Target, peptidyl-tRNA hydrolase from Methanosarcina acetivorans: MSEYKQCIVTRDDLKLSKGKFAVQVAHAALSAAEWASKSDLEKWKEGGQKKIVLRVPTIKDLYELKEKARREGLPTALIQDAGLTEIPAGTVTVLGIGPAKEEVIDKVTRDLKLV

Starting binder, a nanobody: EVKLVESGGGLVQPGGSLRLSCAASGFIKRINDMAWYRQTPGKQRDLVADIFRNGPIFYGDSVKGRFTISRDNTKNTVYLQMNSLKPEDTAVYYCTAFVLSESDDGKPYFSWGQGTQVTVSS

The two are predicted to dock like this:
């Protein structure tokens, strides 16, 4: 039986308070989960809704991951928050990937660093 | 299943404008995002613009500021407004959608349109 997980990818180049960071992660988790199949969602929930929070250096890296996840057939959600940074309004802050089978998620995220 | 039909391509002079349309039909409630890609001879396929159901939009660097993606939910249609067209924008433009199948155990898939040719001649 394969394990299931969700990955949430954050940007190192943003300065977010602990509370704002937590809220962005929560937004990404919920928004990406809405696009999981019912079967994947149920199995992920049964397994405790495993979440891994990862980091990349910049927004360019985040978009590259989004494209990689898309090629693997993984559901994704991008989160924007115009009031958190010096970055222009509408800038993406966090990417949610999955939930899905761990082996598929790993194809996209295996080389990324933990937060 | 989701089916995509593109329209609006054609021949235009440099500096001109075109508007592409991509009409989606079938089980559209499971579409996560819709996007435009383009492919030129001798080059890899490039992402042009992507619009997610929950609102976020992404543009490729080469079209940022000139192209605008938008959606009309009443017609299940995504548009690409292309302004200030250049010869290097000449390509076949494809509409695509990432779709979670209608069954609970169905695998997600990409639906692709047939493509529409855009030619910008000097």
């Amino acid at each position: 039986m394969s394990e299931y997980k969700q990955c949430i990818v954050t940007r190192d180049d943003l300065k977010l308070s602990k509370g704002k960071f937590a809220v962005q992660v929560a937004h990404a988790a919920l928004s990406a989960a809405e696009w999981a199949s019912k079967s994947d969602l149920e199995k992920w929930k049964e397994g405790g809704q495993k979440k891994i929070v990862l980091r990349v250096p910049t927004i360019k890296d985040l978009y590259e991951l989004k494209e990689k996840a898309r090629r693997e057939g993984l559901p994704t959600a991008l989160i924007q928050d115009a009031g958190l940074t010096e970055i222009p309004a509408g800038t993406v802050t966090v990417l949610g990937i999955g939930p899905a089978k761990e082996e598929v998620i790993d194809k996209v995220t295996r080389d990324l660093k933990l937060v | 299943e989701v089916k995509l039909v593109e329209s609006g391509g054609g021949l235009v002079q440099p500096g001109g404008s075109l508007r592409l349309s991509c009409a989606a039909s079938g089980f559209i409630k499971r579409i996560n995002d819709m996007a435009w890609y383009r492919q030129t001879p001798g080059k890899q396929r490039d992402l042009v613009a992507d619009i997610f159901r929950n609102g976020p939009i992404f543009y490729g660097d080469s079209v940022k500021g000139r192209f605008t993606i938008s959606r009309d939910n009443t017609k299940n249609t995504v548009y690409l407004q292309m302004n200030s067209l250049k010869p290097e924008d000449t390509a076949v433009y494809y509409c695509t959608a990432f779709v979670l199948s209608e069954s609970d155990d169905g695998k997600p898939y990409f639906s692709w349109g047939q493509g529409t040719q855009v030619t910008v001649s000097s």

The site includes target residues E34 to S39, a helix carrying Y63, K66, E67 and R70, the loop from G73 to P75, and a strand bearing T76, L78 and Q80. Below, target residues are marked as such, and all others belong to the binder. Numbering runs sequentially along each chain, without an antibody scheme.

Every structure and binding outcome here is computed from a model of the interface, and none is measured. Each trial mutates the parent sequence, the best design so far.

## Trial 1

Problem: What is the expected binding outcome of N to H at position 54 with A to E at position 97?

Solution: Probably unchanged binding, so the parent sequence stays. In CDR2, N54 only grazes target L78, and H54 finds no lasting partner. Position 97 has no steady contact as either residue. The pose shifts, but neither position seems to contribute much.

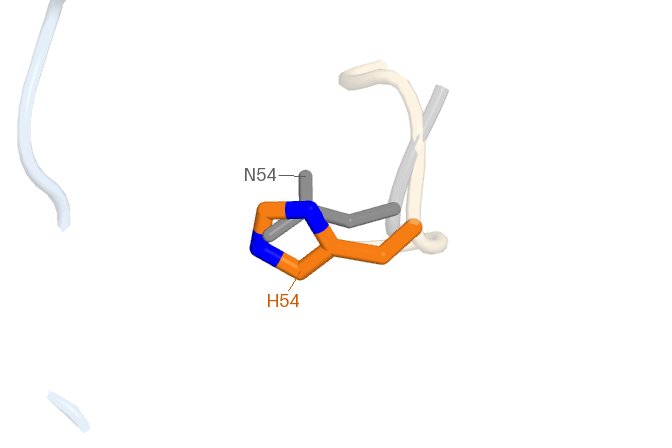
N to H at position 54, with the old binder overlaid on the new pose, the old side chain gray and the new orange; target residues, blue in close-ups, are too distant to appear. Only one of the repeated predictions is pictured each time, with dashes for its possible hydrogen bonds; only those that persist from model to model count as bonds in the text.

## Trial 2

Problem: Briefly, what do F to I at position 58 and L to K at position 100 do to predicted binding?

Solution: They improve it greatly, and both carry forward. I58 keeps the contact with target Y63 and adds target L78. In CDR3, K100 still rests against target W35 and now hydrogen-bonds to the backbone of target E34. Lysine's hydrocarbon stem and polar tip plausibly suit this double role, though either mutation could drive the gain.

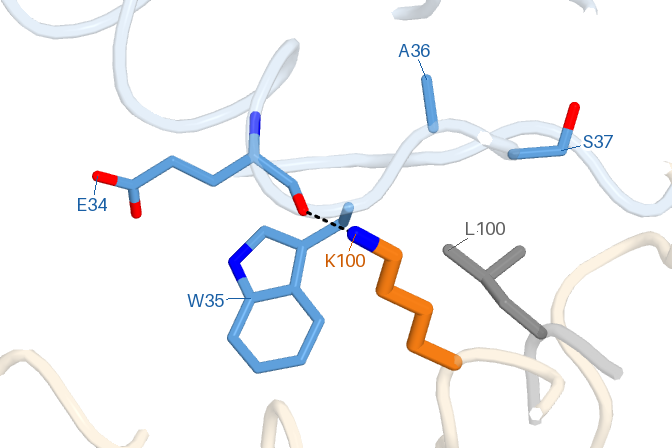
L to K at position 100, beside target E34 and W35.

## Trial 3

Problem: How does N to H at position 32 with F to D at position 98 compare with the parent sequence in predicted affinity?

Solution: It falls far short and is dropped. H32 hydrogen-bonds to target W35, where N32 bonded to target R70. D98 stays against target R70 and forms salt bridges with it and target K66. However, the pose shifts and Y37 loses its hydrogen bond to target E67, suggesting that new charge pairs can cost contacts elsewhere.

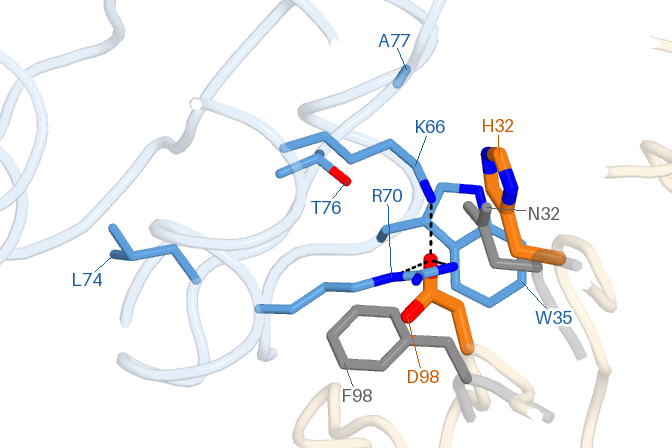
N to H at position 32 and F to D at position 98, with target W35, K66 and R70.

## Trial 4

Problem: Does D to I at position 50 with I to Y at position 58 improve modeled binding?

Solution: No, it is a large regression and is discarded. D50 pairs with target K66, while I58 touches target Y63 and L78. The variant cannot be placed reliably, so lost charge and added bulk are only possible explanations.

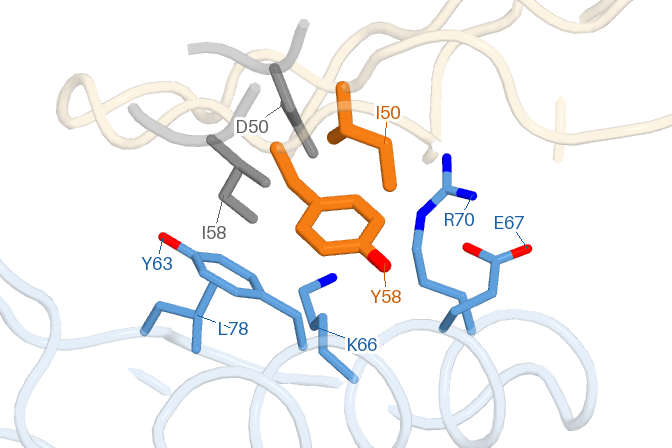
D to I at position 50 and I to Y at position 58, near target Y63, K66 and L78.

## Trial 5

Problem: What binding outcome is expected from P to L at position 56?

Solution: Probably slightly diminished binding, so proline stays. Leucine keeps the contacts with target L78 and Q80 and reaches target V92. Meanwhile F52 loses its packing on target R70 and L78, and N54 its hydrogen bond to that leucine's backbone. Replacing rigid proline may unsettle CDR2.

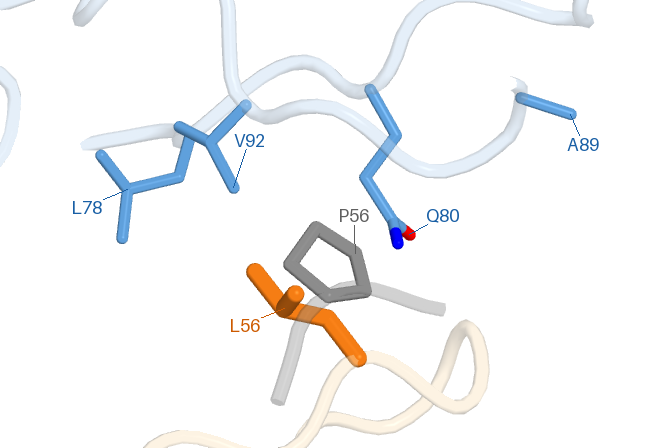
P to L at position 56, with target L78, Q80 and V92.

## Trial 6

Problem: In short, how do F to W at position 52 and K to L at position 100 affect predicted binding?

Solution: They impair it severely, and neither is kept. F52 sits among target K66, R70 and L78, where tryptophan may be too large. Leucine cannot supply lysine's hydrogen bond to target E34. With no dependable pose, both explanations remain tentative.

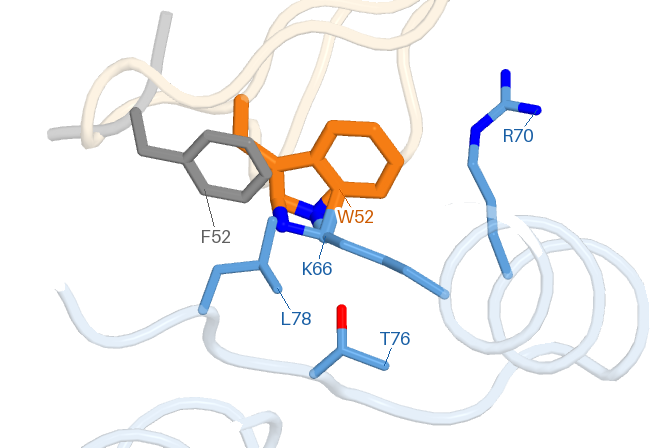
F to W at position 52, among target K66, R70 and L78.

## Trial 7

Problem: How does the computed affinity compare after F to D at position 98 and K to W at position 100?

Solution: It falls short of the parent sequence, which stays. D98 trades packing on target R70 for a salt bridge with target K66. W100 lies on target A36 and S37, giving up lysine's contacts with target E34 and W35. Either exchange could be responsible.

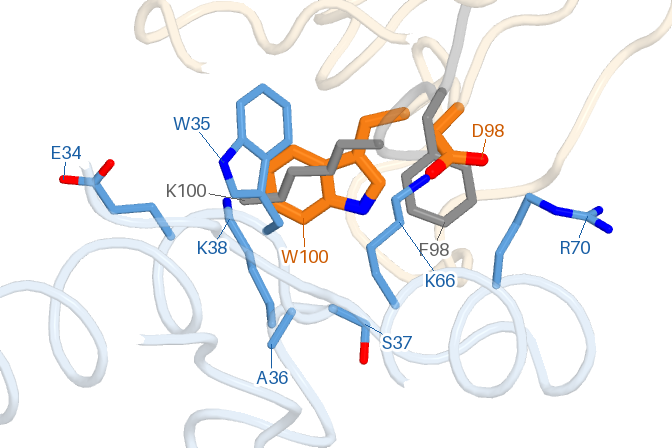
F to D at position 98 and K to W at position 100, with target E34 to K38, K66 and R70.

## Trial 8

Problem: Does D to Q at position 33 represent a predicted improvement in binding?

Solution: No, a regression, and aspartate stays. This CDR1 residue's salt bridge with target R70 becomes a hydrogen bond with some packing. The longer, neutral glutamine appears to be a poorer partner for the arginine.

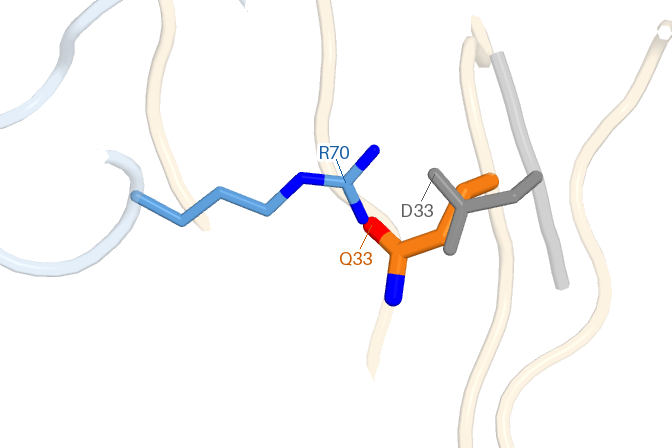
D to Q at position 33, beside target R70.

## Trial 9

Problem: What is the expected binding outcome of F to Y at position 98?

Solution: Probably improved binding, and Y98 joins the parent sequence. The ring still lies against target R70, while the added hydroxyl hydrogen-bonds to the backbone of target L74. The gain likely comes from adding a polar contact without sacrificing packing.

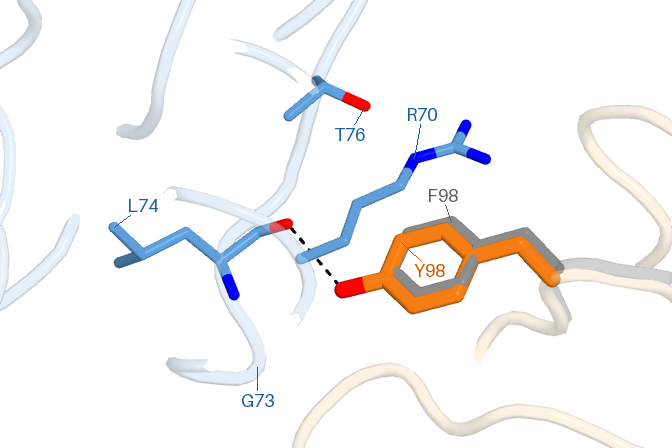
F to Y at position 98, with target R70 and L74.

## Trial 10

Problem: Briefly, what do D to S at position 33 and P to L at position 56 do to modeled binding?

Solution: They improve it slightly, and both carry forward. S33 replaces the salt bridge to target R70 with a hydrogen bond, and L56 again extends to target V92. Leucine alone is slightly unfavorable in trial 5, so the benefit may come from serine, the combination or the newer Y98 background.

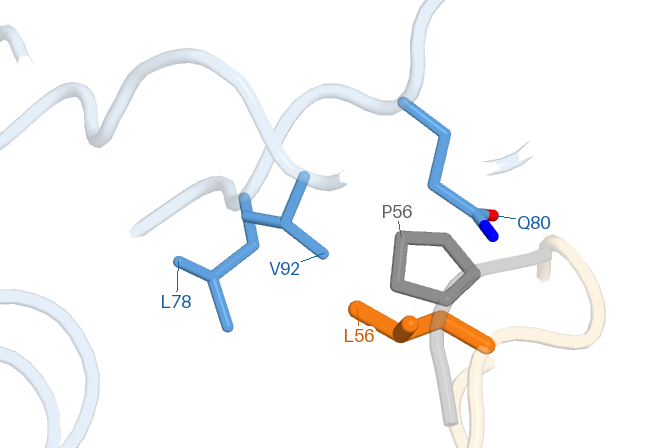
P to L at position 56, beside target L78, Q80 and V92.

## Trial 11

Problem: How does S to Q at position 33 with D to Y at position 105 compare in predicted affinity?

Solution: It trails the parent sequence and is dropped. Q33 keeps the hydrogen bond to target R70 and adds packing, but N32 loses its own bond to that arginine. Y105 settles on target S39, which aspartate only brushes. Glutamine is the likelier cause given trial 8, although it is not isolated here.

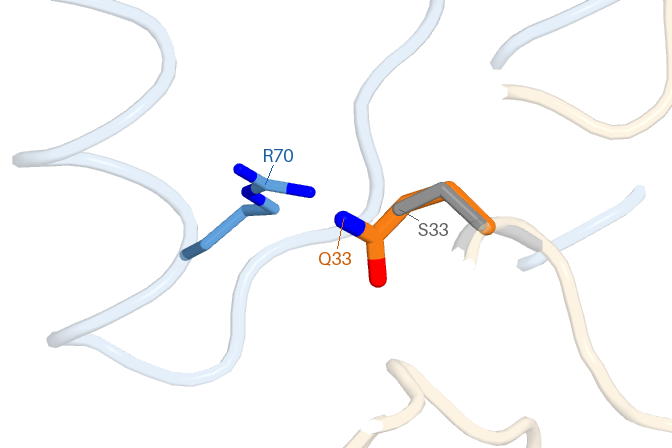
S to Q at position 33, beside target R70.

## Trial 12

Problem: Is F to N at position 52 an improvement in computed binding?

Solution: No, a regression, so F52 remains. Its ring lies against target K66 and L78, whereas asparagine makes no persistent contact. A small polar group probably cannot cover this hydrocarbon surface.

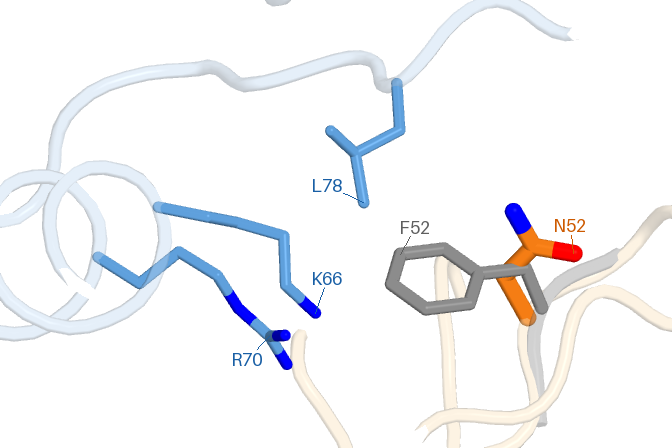
F to N at position 52, with target K66, R70 and L78.

## Trial 13

Problem: What binding outcome is expected from I to F at position 58 with K to L at position 100?

Solution: Probably greatly diminished binding, and the parent sequence stays. I58 touches target Y63, and K100 engages target E34 and W35. Restoring the starting residues leaves no trustworthy pose, which agrees with trial 2 but still does not separate the positions.

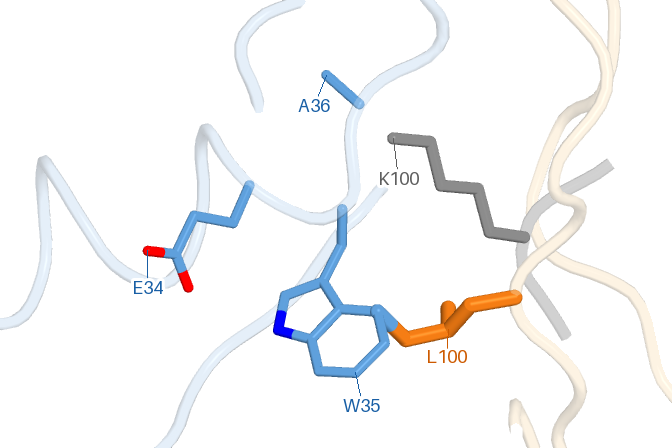
K to L at position 100, near target E34, W35 and A36.

## Trial 14

Problem: In brief, how do Y to F at position 98 and F to L at position 110 affect predicted binding?

Solution: They impair it and are discarded. F98 stays against target R70 but lacks the hydroxyl that bonds to target L74. L110 loses the packing that F110 makes on target R70. Trial 9 suggests that the hydroxyl explains at least part of the decline.

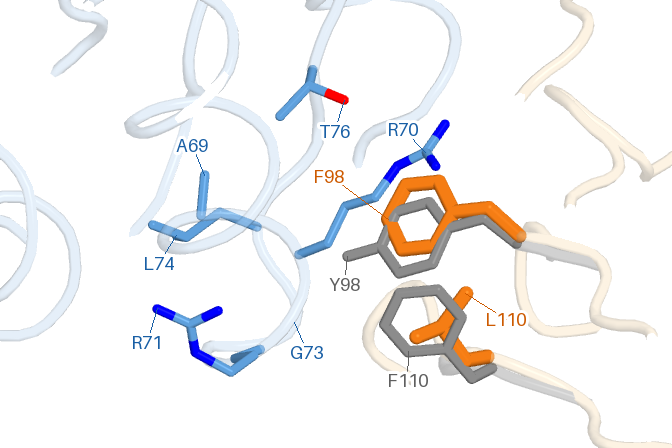
Y to F at position 98 and F to L at position 110, around target R70 and L74.

## Trial 15

Problem: How does modeled affinity compare after S to Q at position 33 and Y to N at position 98?

Solution: It falls far below that of the parent sequence, which stays. Q33 loses serine's bond to target R70 and merely skims target K66. N98 keeps neither tyrosine's packing on target R70 nor its bond to target L74. Together they seem to dismantle much of the network around the arginine.

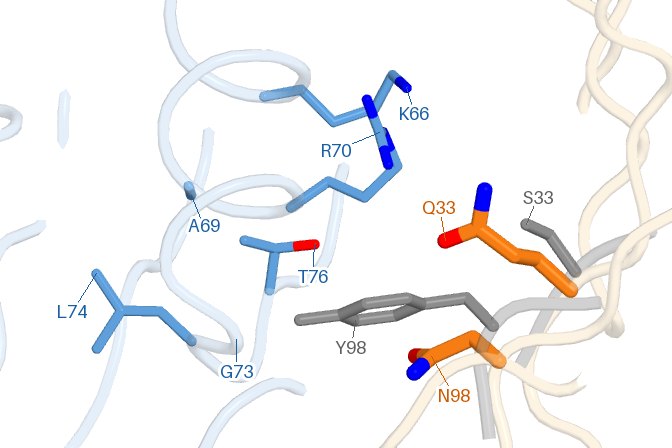
S to Q at position 33 and Y to N at position 98, with target K66, R70 and L74.

## Trial 16

Problem: Does R to S at position 53 with E to L at position 102 improve predicted binding?

Solution: No, it is about the same, and neither is adopted. Position 53 only grazes target W35 before and after, and position 102 has no steady partner. These side chains probably lie too far out to matter much.

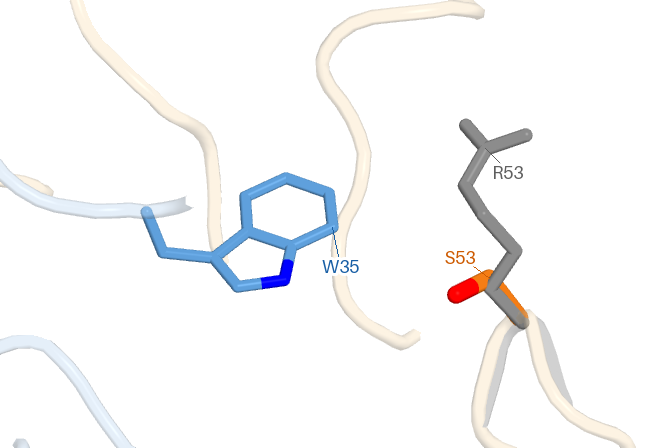
R to S at position 53, near target W35.

## Trial 17

Problem: What is the expected binding outcome of D to S at position 105?

Solution: Probably unchanged binding, so D105 stays. Both residues make only glancing contact with target S37 and S39, suggesting that the charge contributes little.

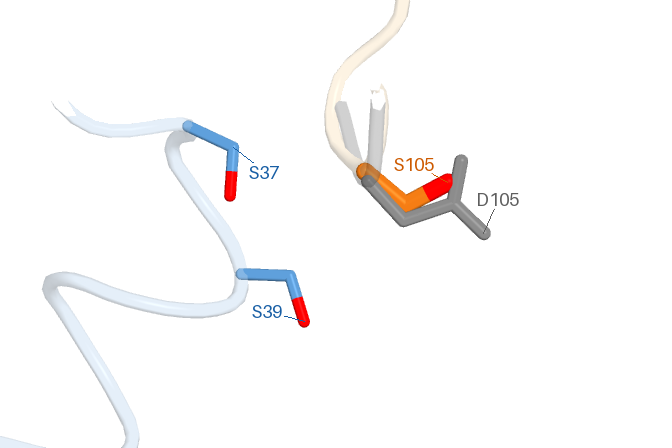
D to S at position 105, near target S37 and S39.

## Trial 18

Problem: Briefly, what does Y to Q at position 98 do to computed binding?

Solution: It impairs it greatly, and tyrosine stays. Glutamine loses the contacts with target R70 and L74, the pose shifts, and N32 and S33 both release the arginine. This single mutation suggests that the ring also helps position the surrounding interface.

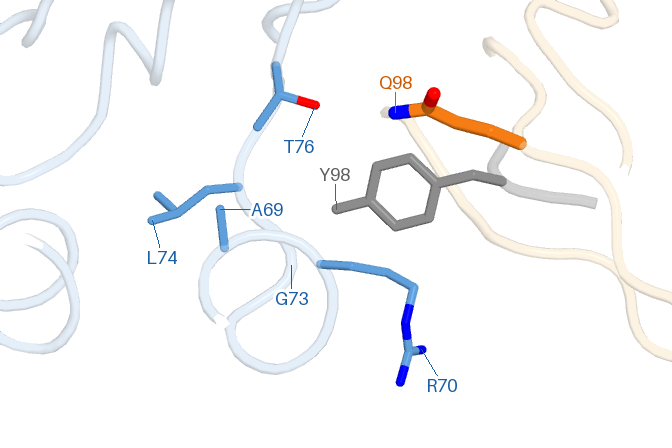
Y to Q at position 98, with target R70, G73 and L74.

## Trial 19

Problem: How does Y to L at position 98 with F to L at position 110 compare in predicted affinity?

Solution: It falls far short of the parent sequence and is dropped. L110 still touches target R70, but L98 leaves it and only brushes target G73 and L74. Trial 14 also has L110 and suffers less with F98, so hydrophobicity alone seems no substitute for a ring at position 98.

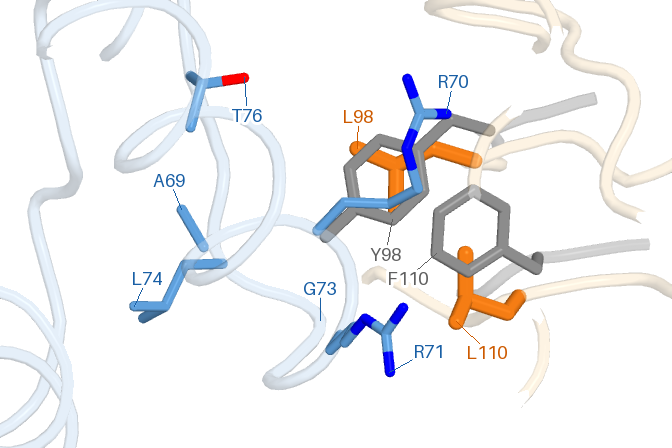
Y to L at position 98 and F to L at position 110, around target R70, G73 and L74.

## What the predictions favor

The best design comes from trial 10 and is predicted to bind far better than the start, with a confidently modeled interface. It carries S33, L56, I58, Y98 and K100.

Final sequence: EVKLVESGGGLVQPGGSLRLSCAASGFIKRINSMAWYRQTPGKQRDLVADIFRNGLIIYGDSVKGRFTISRDNTKNTVYLQMNSLKPEDTAVYYCTAYVKSESDDGKPYFSWGQGTQVTVSS

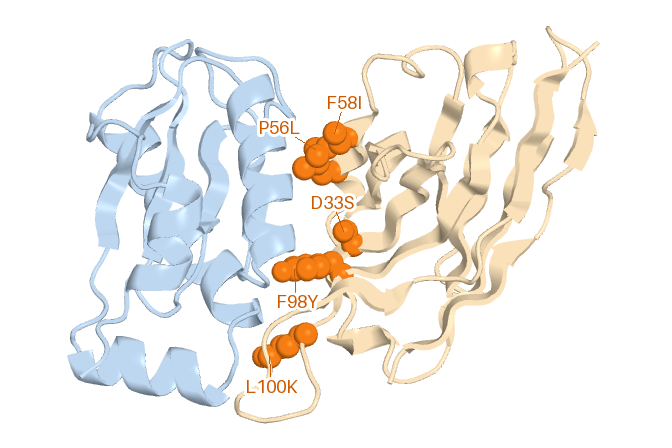
The final complex, with the target pale blue, the binder pale orange and the mutated side chains as orange spheres.

The predictions favor a binder that surrounds target R70. An aromatic ring at position 98 has the clearest support, preferably tyrosine, which also reaches the backbone of target L74. F110 adds packing, while N32 and a short polar residue at position 33 supply hydrogen bonds. D50 pairs with target K66 and R70, though its contribution is never isolated.

They also favor phenylalanine at position 52 against target K66 and L78, and the pairing of I58 on target Y63 with K100 at target E34 and W35.

The models disfavor glutamine at position 33, asparagine at 52, nonaromatic residues at 98, and F58 combined with L100. The mutations tried at 53, 54, 97 and 102, and serine at 105, make little predicted difference.